# Side-chain swaps in a minibinder against thioredoxin

The target is bacterial thioredoxin.

Target sequence: MASPNVIEFSETNFSQEVASGTLVVADFWAPWCGPCRQLSPVIDKIADQYAGKVKVGKVNVDENMELATKYDVATIPRIMLFKGNDQPIFLHVGTIDPTSLTKVIDQNI

Starting binder sequence: SKKRRYYKEGKILLRMIKNNYDDMDEDDIREAIEAFDRLLNRIRGKISERDFEEAKEELREKFGDFYDDVMDELRR

Predicted structure:
Amino acid sequence: MASPNVIEFSETNFSQEVASGTLVVADFWAPWCGPCRQLSPVIDKIADQYAGKVKVGKVNVDENMELATKYDVATIPRIMLFKGNDQPIFLHVGTIDPTSLTKVIDQNI
Amino acid sequence: SKKRRYYKEGKILLRMIKNNYDDMDEDDIREAIEAFDRLLNRIRGKISERDFEEAKEELREKFGDFYDDVMDELRR
Repeated sequence: MASPNVIEFSETNFSQEVASGTLVVADFWAPWCGPCRQLSPVIDKIADQYAGKVKVGKVNVDENMELATKYDVATIPRIMLFKGNDQPIFLHVGTIDPTSLTKVIDQNI
Repeated sequence: SKKRRYYKEGKILLRMIKNNYDDMDEDDIREAIEAFDRLLNRIRGKISERDFEEAKEELREKFGDFYDDVMDELRR
């Protein structure tokens, strides 16, 4: 079901992961969010496609409200990309198809 | 500064719930209310009583009697 390549981001590892220098794709989601569930297969596919090249993961906002608040995530699902520091280089609100997300990822590797 | 952060967390979660309301079934709404209750319990005493009650009322206005039913179950 869930891809083993999808990282569980949390307040304990997020800062280190986004500072690593490897491109990070973060999906901010909640269990009660229908569209978030629709996005899950797309995130799985992207994580598999970029395994070893890009860190792809999810932030469960119910468990990580400090992170959600830090980035003013008031609408979910929310896709953010990070590379080398904690300021996102890309923001997308709502679902996104794999082709569109792949395009953005390839532009920032 | 901590008080303002906790208040902001409450407002952000409320906005997330409100923004997703139309896509939520009954189980989703229950789970969202439970997530909100967990947040409120974490921040109780760290924000003003007025802000605490206002946050609860905004959620109650959105979900009506169902909110009260969920909260009664959680208090059991």

Every structure and every effect on binding described here comes from computation, not from experiment.

## R42I

As a result of R42I, predicted affinity toward the target drops. R42, in the binder's second helix, only grazes target M65, and isoleucine finds no lasting contact there. So small a change in contacts does not explain the drop, and the starting design is kept.

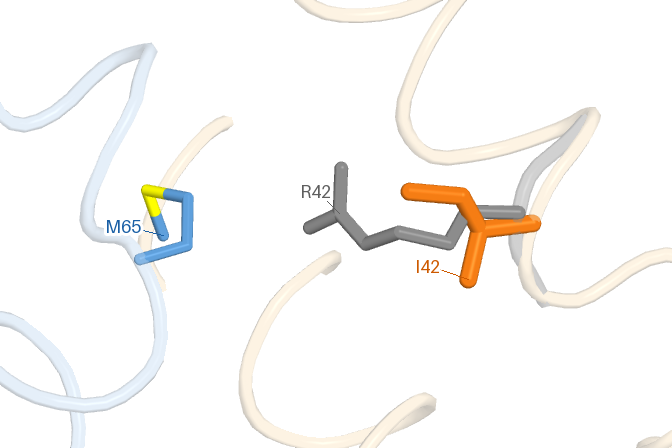
R42I beside target M65, with the old side chain in gray, the new one in orange and the target in blue. Here and below, any dashes link polar atoms that lie close in one sampled model; a bond that most other predictions lack is treated as absent in the text.

## M16I/E31L

M16I/E31L is a predicted loss for binding. In the binder's first helix, M16 lies against target W32, V61, M65, A74 and I76, a largely hydrophobic patch; isoleucine trades M65 for V73. In the second helix, leucine at 31 keeps glutamate's contact with target W32 but gives up target P31. Binder N19 also loses its hydrogen bond to target T75. Either swap could be responsible, and the pair is set aside.

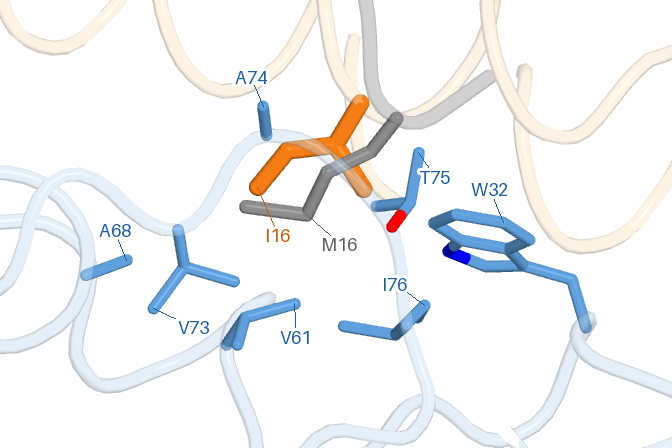
M16I among target W32, V61, V73, A74 and I76.

## N19G/M24L

N19G/M24L strongly destabilizes the modelled complex, leaving the binder's placement uncertain. Before the swaps, binder N19 hydrogen-bonds to target T75 and the backbone of A74, while binder M24, in a loop, rests on target W32. Glycine has no side chain and tends to weaken helices, and leucine is less flexible than methionine, so either may contribute.

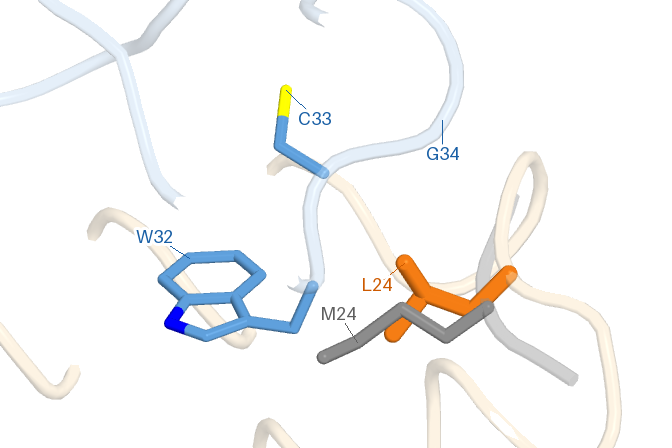
M24L near target W32, C33 and G34.

## K8F/D28M

With K8F/D28M, predicted binding holds. Binder K8 touches target T69, a contact that phenylalanine does not maintain. Binder D28 lies against target W32 and forms a salt bridge with R37; methionine gives up the charge pairing but packs against target W32, C33 and R37. The new packing may offset what is lost. With no clear gain, the starting design remains the best design so far.

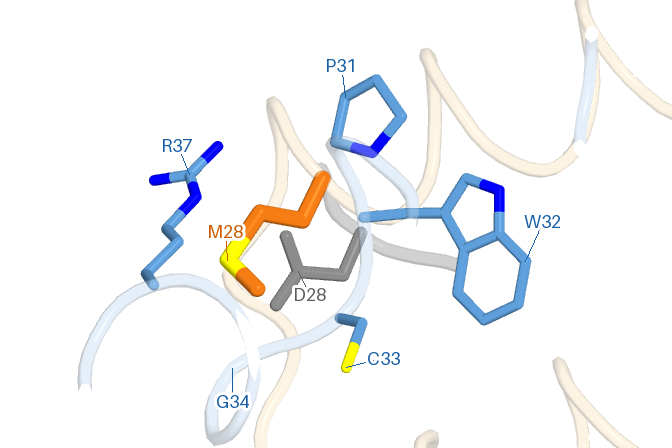
D28M with target W32, C33 and R37.

## L13I/N20Y

As a result of L13I/N20Y, much of the predicted affinity is lost, and no reliable bound arrangement emerges. In the starting binder, L13 meets target M65, while N20 touches target W32 and hydrogen-bonds to the backbone of I76. A bulky tyrosine may not fit where a small amide reaches the backbone, although its effect cannot be separated from that of L13I.

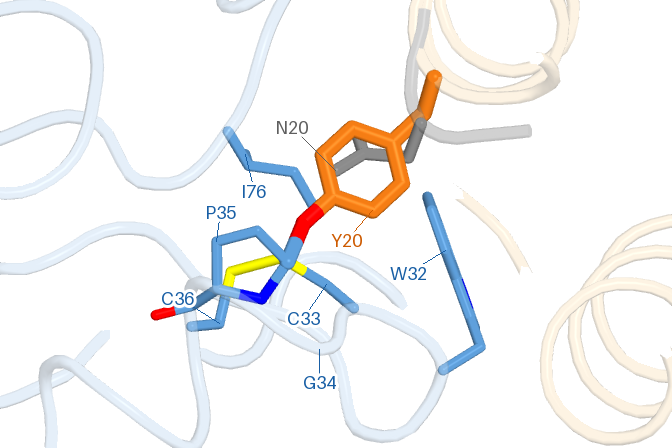
N20Y near target W32, P35 and I76.

## F63L

F63L is a large gain for predicted binding. Position 63 is in the binder's third helix, and neither side chain makes sustained contact with the target. The only interface change is that binder K8 leaves target T69, which does not explain the gain. Leucine might alter how the helices settle together, but that is conjecture. This variant becomes the best design so far.

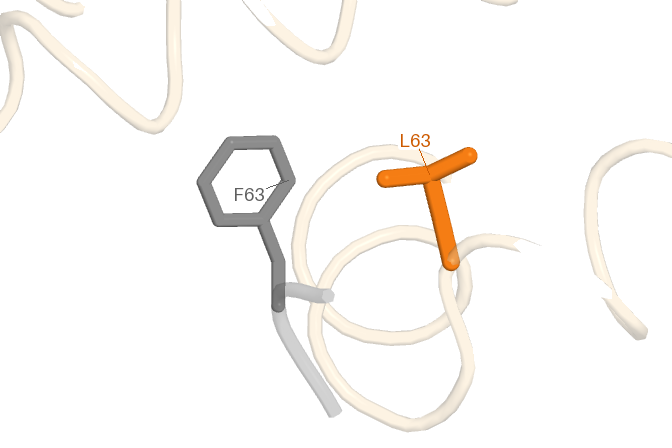
F63L, with the old binder laid onto the new pose and no target residue close enough to draw.

## R15A/D28I

R15A/D28I, added to the F63L design, greatly destabilizes the predicted complex. The swaps replace binder R15, which leans on target A74, and binder D28, which touches target W32 and pairs with R37. The variant cannot be placed with confidence, so its contacts are unknown. Losing the salt bridge is probably not the whole reason, since K8F/D28M loses it at no net cost.

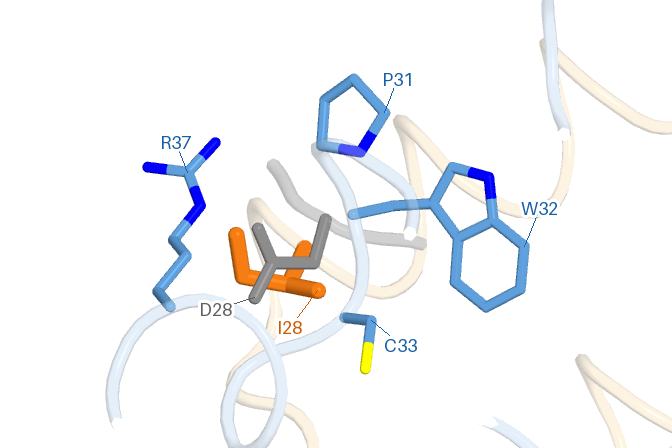
D28I near target P31, W32, C33 and R37.

## I12L/D28H

With I12L/D28H, computed binding worsens sharply. Binder I12 touches target M65, D72 and A74; leucine leaves D72 and spreads onto A68, T69 and V73. Histidine at binder position 28 stays on target W32 but, unlike aspartate or methionine, does not engage R37. That loss may matter, or leucine may fit poorly despite its wider reach.

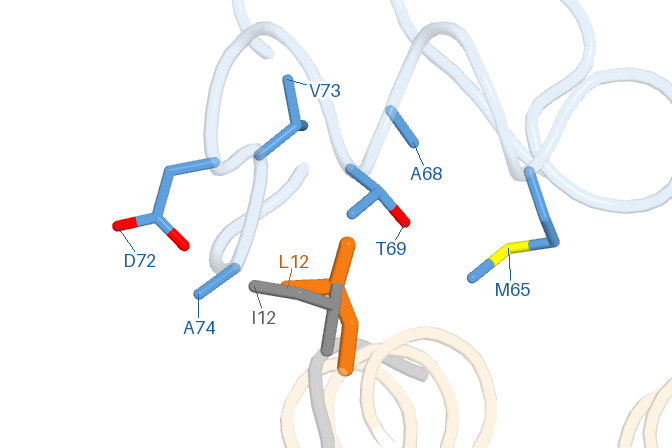
I12L among target M65, A68, T69, D72, V73 and A74.

## I17F

As a result of I17F, predicted affinity falls. Binder I17 sits against target W32, whereas phenylalanine only brushes it, suggesting that the rigid ring cannot fit as the compact side chain does. Salt bridges appear from binder R15 to target D72 and from binder R38 to target D62, but they evidently do not compensate.

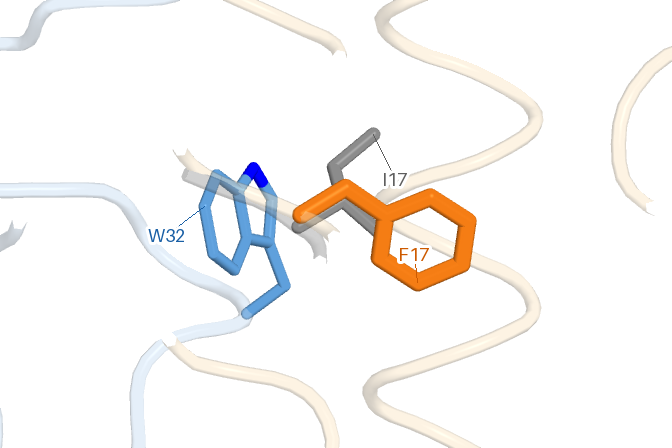
I17F beside target W32.

## K2R/L39F

K2R/L39F is a predicted gain for binding. Neither binder position, 2 in the first helix or 39 in the second, holds a steady target contact before or after. Elsewhere, binder I12 picks up target T69, binder N20 settles against target I76, and binder R38 forms a salt bridge with target D62. The benefit may therefore be indirect, and neither swap can be credited alone. Both join F63L in the best design so far.

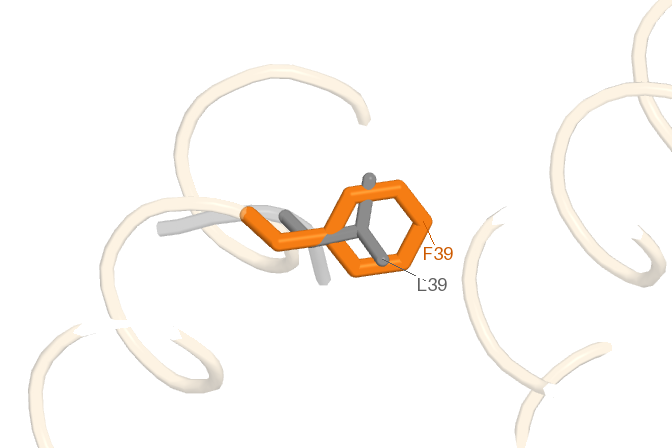
L39F, with no target residue near enough to draw.

## R15Y/A32Y

R15Y/A32Y severely destabilizes the modelled complex. Tyrosine at binder position 15 only skims target A74, where arginine rests more fully. At binder position 32, alanine and tyrosine both touch target W32, but the ring needs far more room. It may push the helices out of position, which would fit binder M16 losing touch with target M65 and I76.

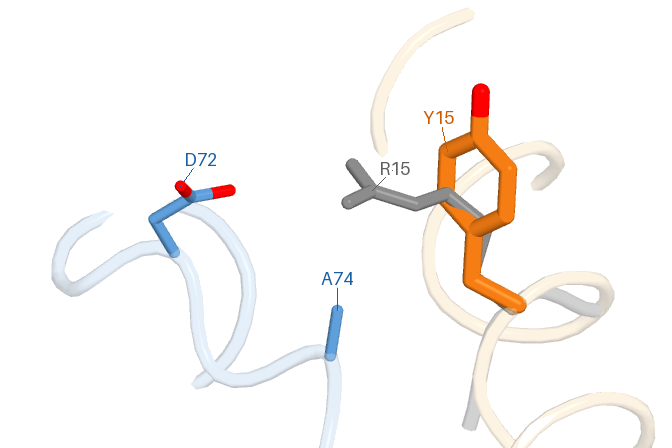
R15Y near target D72 and A74.

## L13R/M24L

With L13R/M24L, predicted binding worsens greatly, and the model finds no dependable placement for the binder. Arginine brings a charge to where binder L13 meets the nonpolar target M65, and M24L again reshapes a contact with target W32. Both are plausible causes, and neither is isolated.

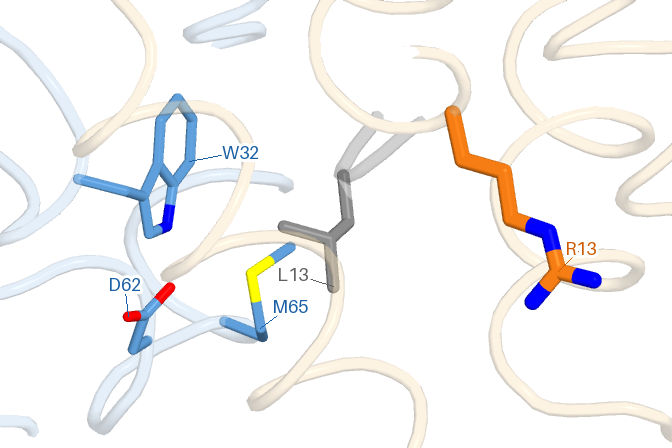
L13R, with the variant laid onto the earlier design's pose, near target W32, D62 and M65.

## L13S/D23N

As a result of L13S/D23N, computed affinity falls steeply. Serine at binder position 13 still touches target M65 but offers little nonpolar surface, and binder I12 and M16 both lose that methionine. Asparagine at 23 drops aspartate's contact with target P35, and binder N19 loses its hydrogen bond to target T75. Poorer coverage of target M65 may be part of the cost.

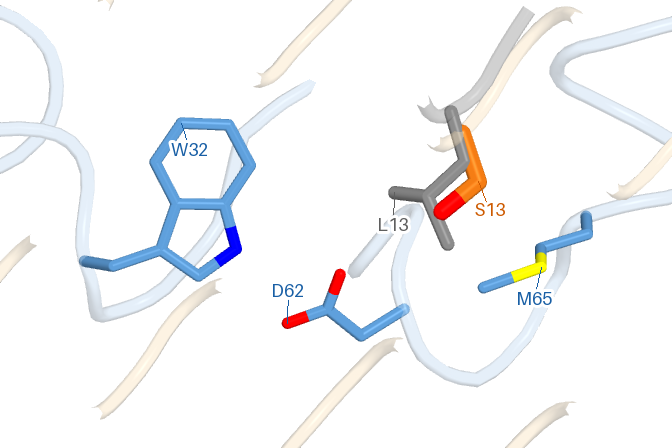
L13S near target W32, D62 and M65.

## I12T/M16I

I12T/M16I is a gain for modelled binding. Threonine at binder position 12 gives up target M65 and D72, lies against A68 and T69, and hydrogen-bonds to T69, which an isoleucine side chain cannot do. Binder I16 again exchanges target M65 for V73. Because M16I also appears in a losing variant, its value may depend on its partner, or the new hydrogen bond may supply the gain. Both swaps are carried forward with K2R, L39F and F63L.

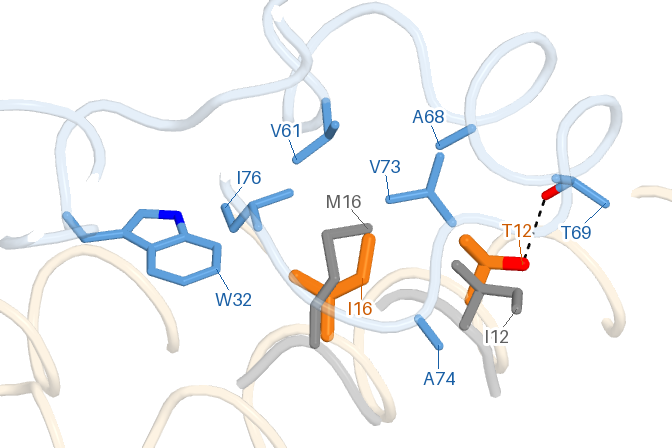
I12T/M16I with target W32, V61, A68, T69, V73, A74 and I76.

## D23P

D23P destabilizes the predicted complex. D23, at the end of the binder's first helix, rests on target P35, and proline loses that contact. Binder N19 also slips off target T75. Proline restricts the backbone and lacks an amide hydrogen, so it may distort the end of the helix as well.

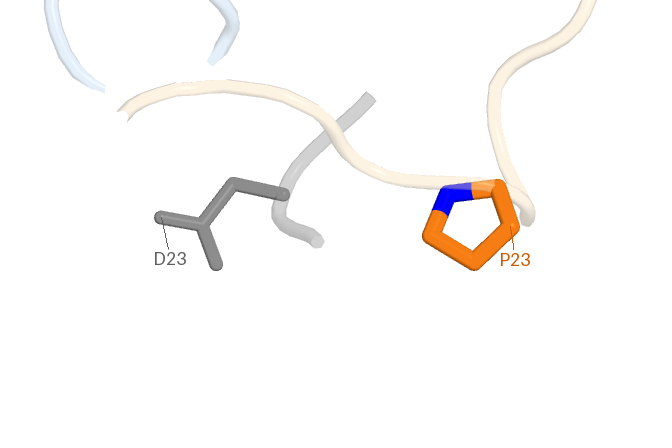
D23P, with the old binder laid onto the new pose and no target residue within drawing range.

## E9D/E31I

With E9D/E31I, binding is predicted to worsen. Like glutamate, aspartate at binder position 9 touches target M65 and sits near the like charge of E66, but it adds a hydrogen bond to target T69. Isoleucine at 31 keeps the contact with target W32. These contacts do not explain the loss, though both variants that make binder position 31 hydrophobic fare worse.

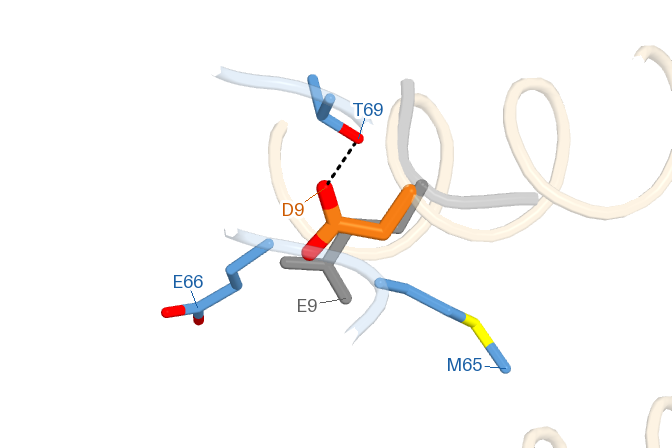
E9D beside target M65, E66 and T69.

## T12W/D28Q

As a result of T12W/D28Q, a great deal of predicted affinity is lost. Tryptophan at binder position 12 reaches further, to target M65, D72, V73 and A74, and trades the hydrogen bond with T69 for one to the V73 backbone. Glutamine at 28 keeps target W32 but loses R37. As with I12L/D28H, broader contact at 12 comes with a lost salt bridge at 28, so the blame cannot be divided.

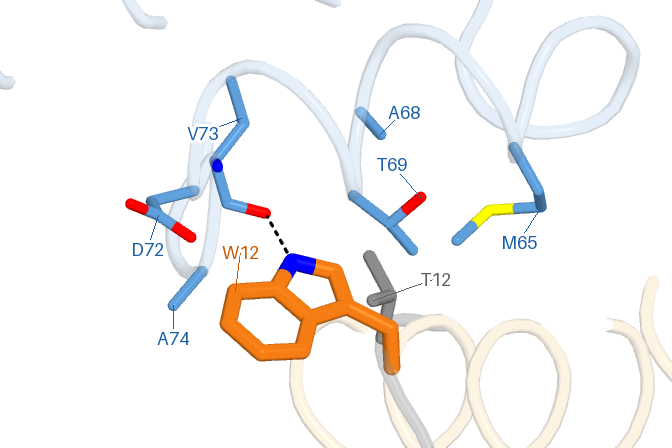
T12W among target M65, A68, T69, D72, V73 and A74.

## T12R/F39L

T12R/F39L is a large predicted loss for binding. Arginine at binder position 12 gains a salt bridge with target D72 and a hydrogen bond to the V73 backbone, but abandons T69. In the best design so far, binder F39 now lies against target M65, and the return to leucine removes that contact. The new polar interactions apparently fail to repay these losses.

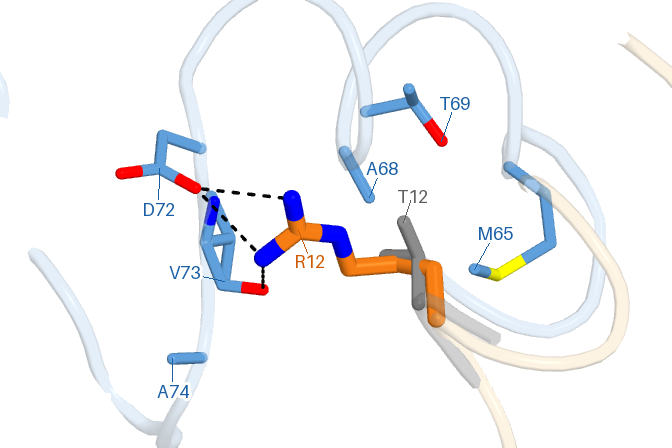
T12R with target M65, T69, D72 and V73.

## The final design and what thioredoxin wants

The best design overall carries K2R/I12T/M16I/L39F/F63L and is predicted to bind far better than the start, with a confidently modelled interface.

Final binder sequence: SRKRRYYKEGKTLLRIIKNNYDDMDEDDIREAIEAFDRFLNRIRGKISERDFEEAKEELREKLGDFYDDVMDELRR

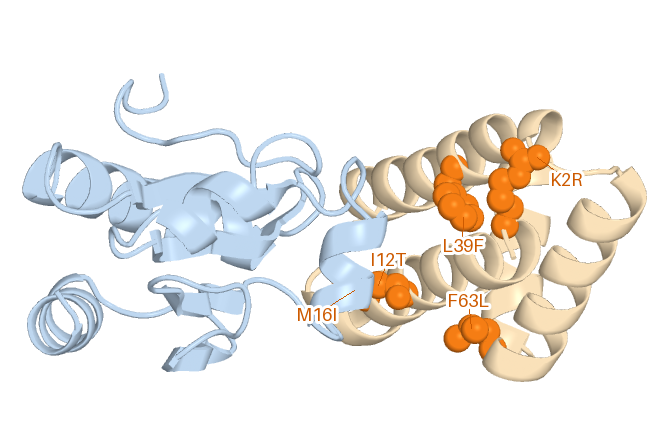
The whole final complex, with the target in pale blue, the binder in pale orange and the side chains that differ from the start as orange spheres.

The predictions favor a binder whose first two helices cover two nonpolar features, target W32 and M65. Binder I16, I17, M24 and A32 supply aliphatic surface around the tryptophan, flanked by the acidic D28 and E31. Binder L13 and F39 give the methionine hydrophobic partners.

Around these patches, the predictions favor small polar side chains: binder T12 bonding to target T69, binder N19 and N20 bonding to the backbone of target A74 and I76, and binder D23 against target P35. Binder position 28 appears to need contact with target R37, through aspartate's salt bridge or possibly methionine's packing. Away from the interface, leucine is strongly preferred to phenylalanine at binder position 63.

Single swaps argue against phenylalanine at binder position 17, proline at 23 and isoleucine at 42. Paired swaps, less conclusively, argue against large side chains at 12, 20 and 32, hydrophobic ones at 31, and replacing binder L13, R15, N19 or M24. Extra contacts alone are a poor guide to better predicted binding on this surface.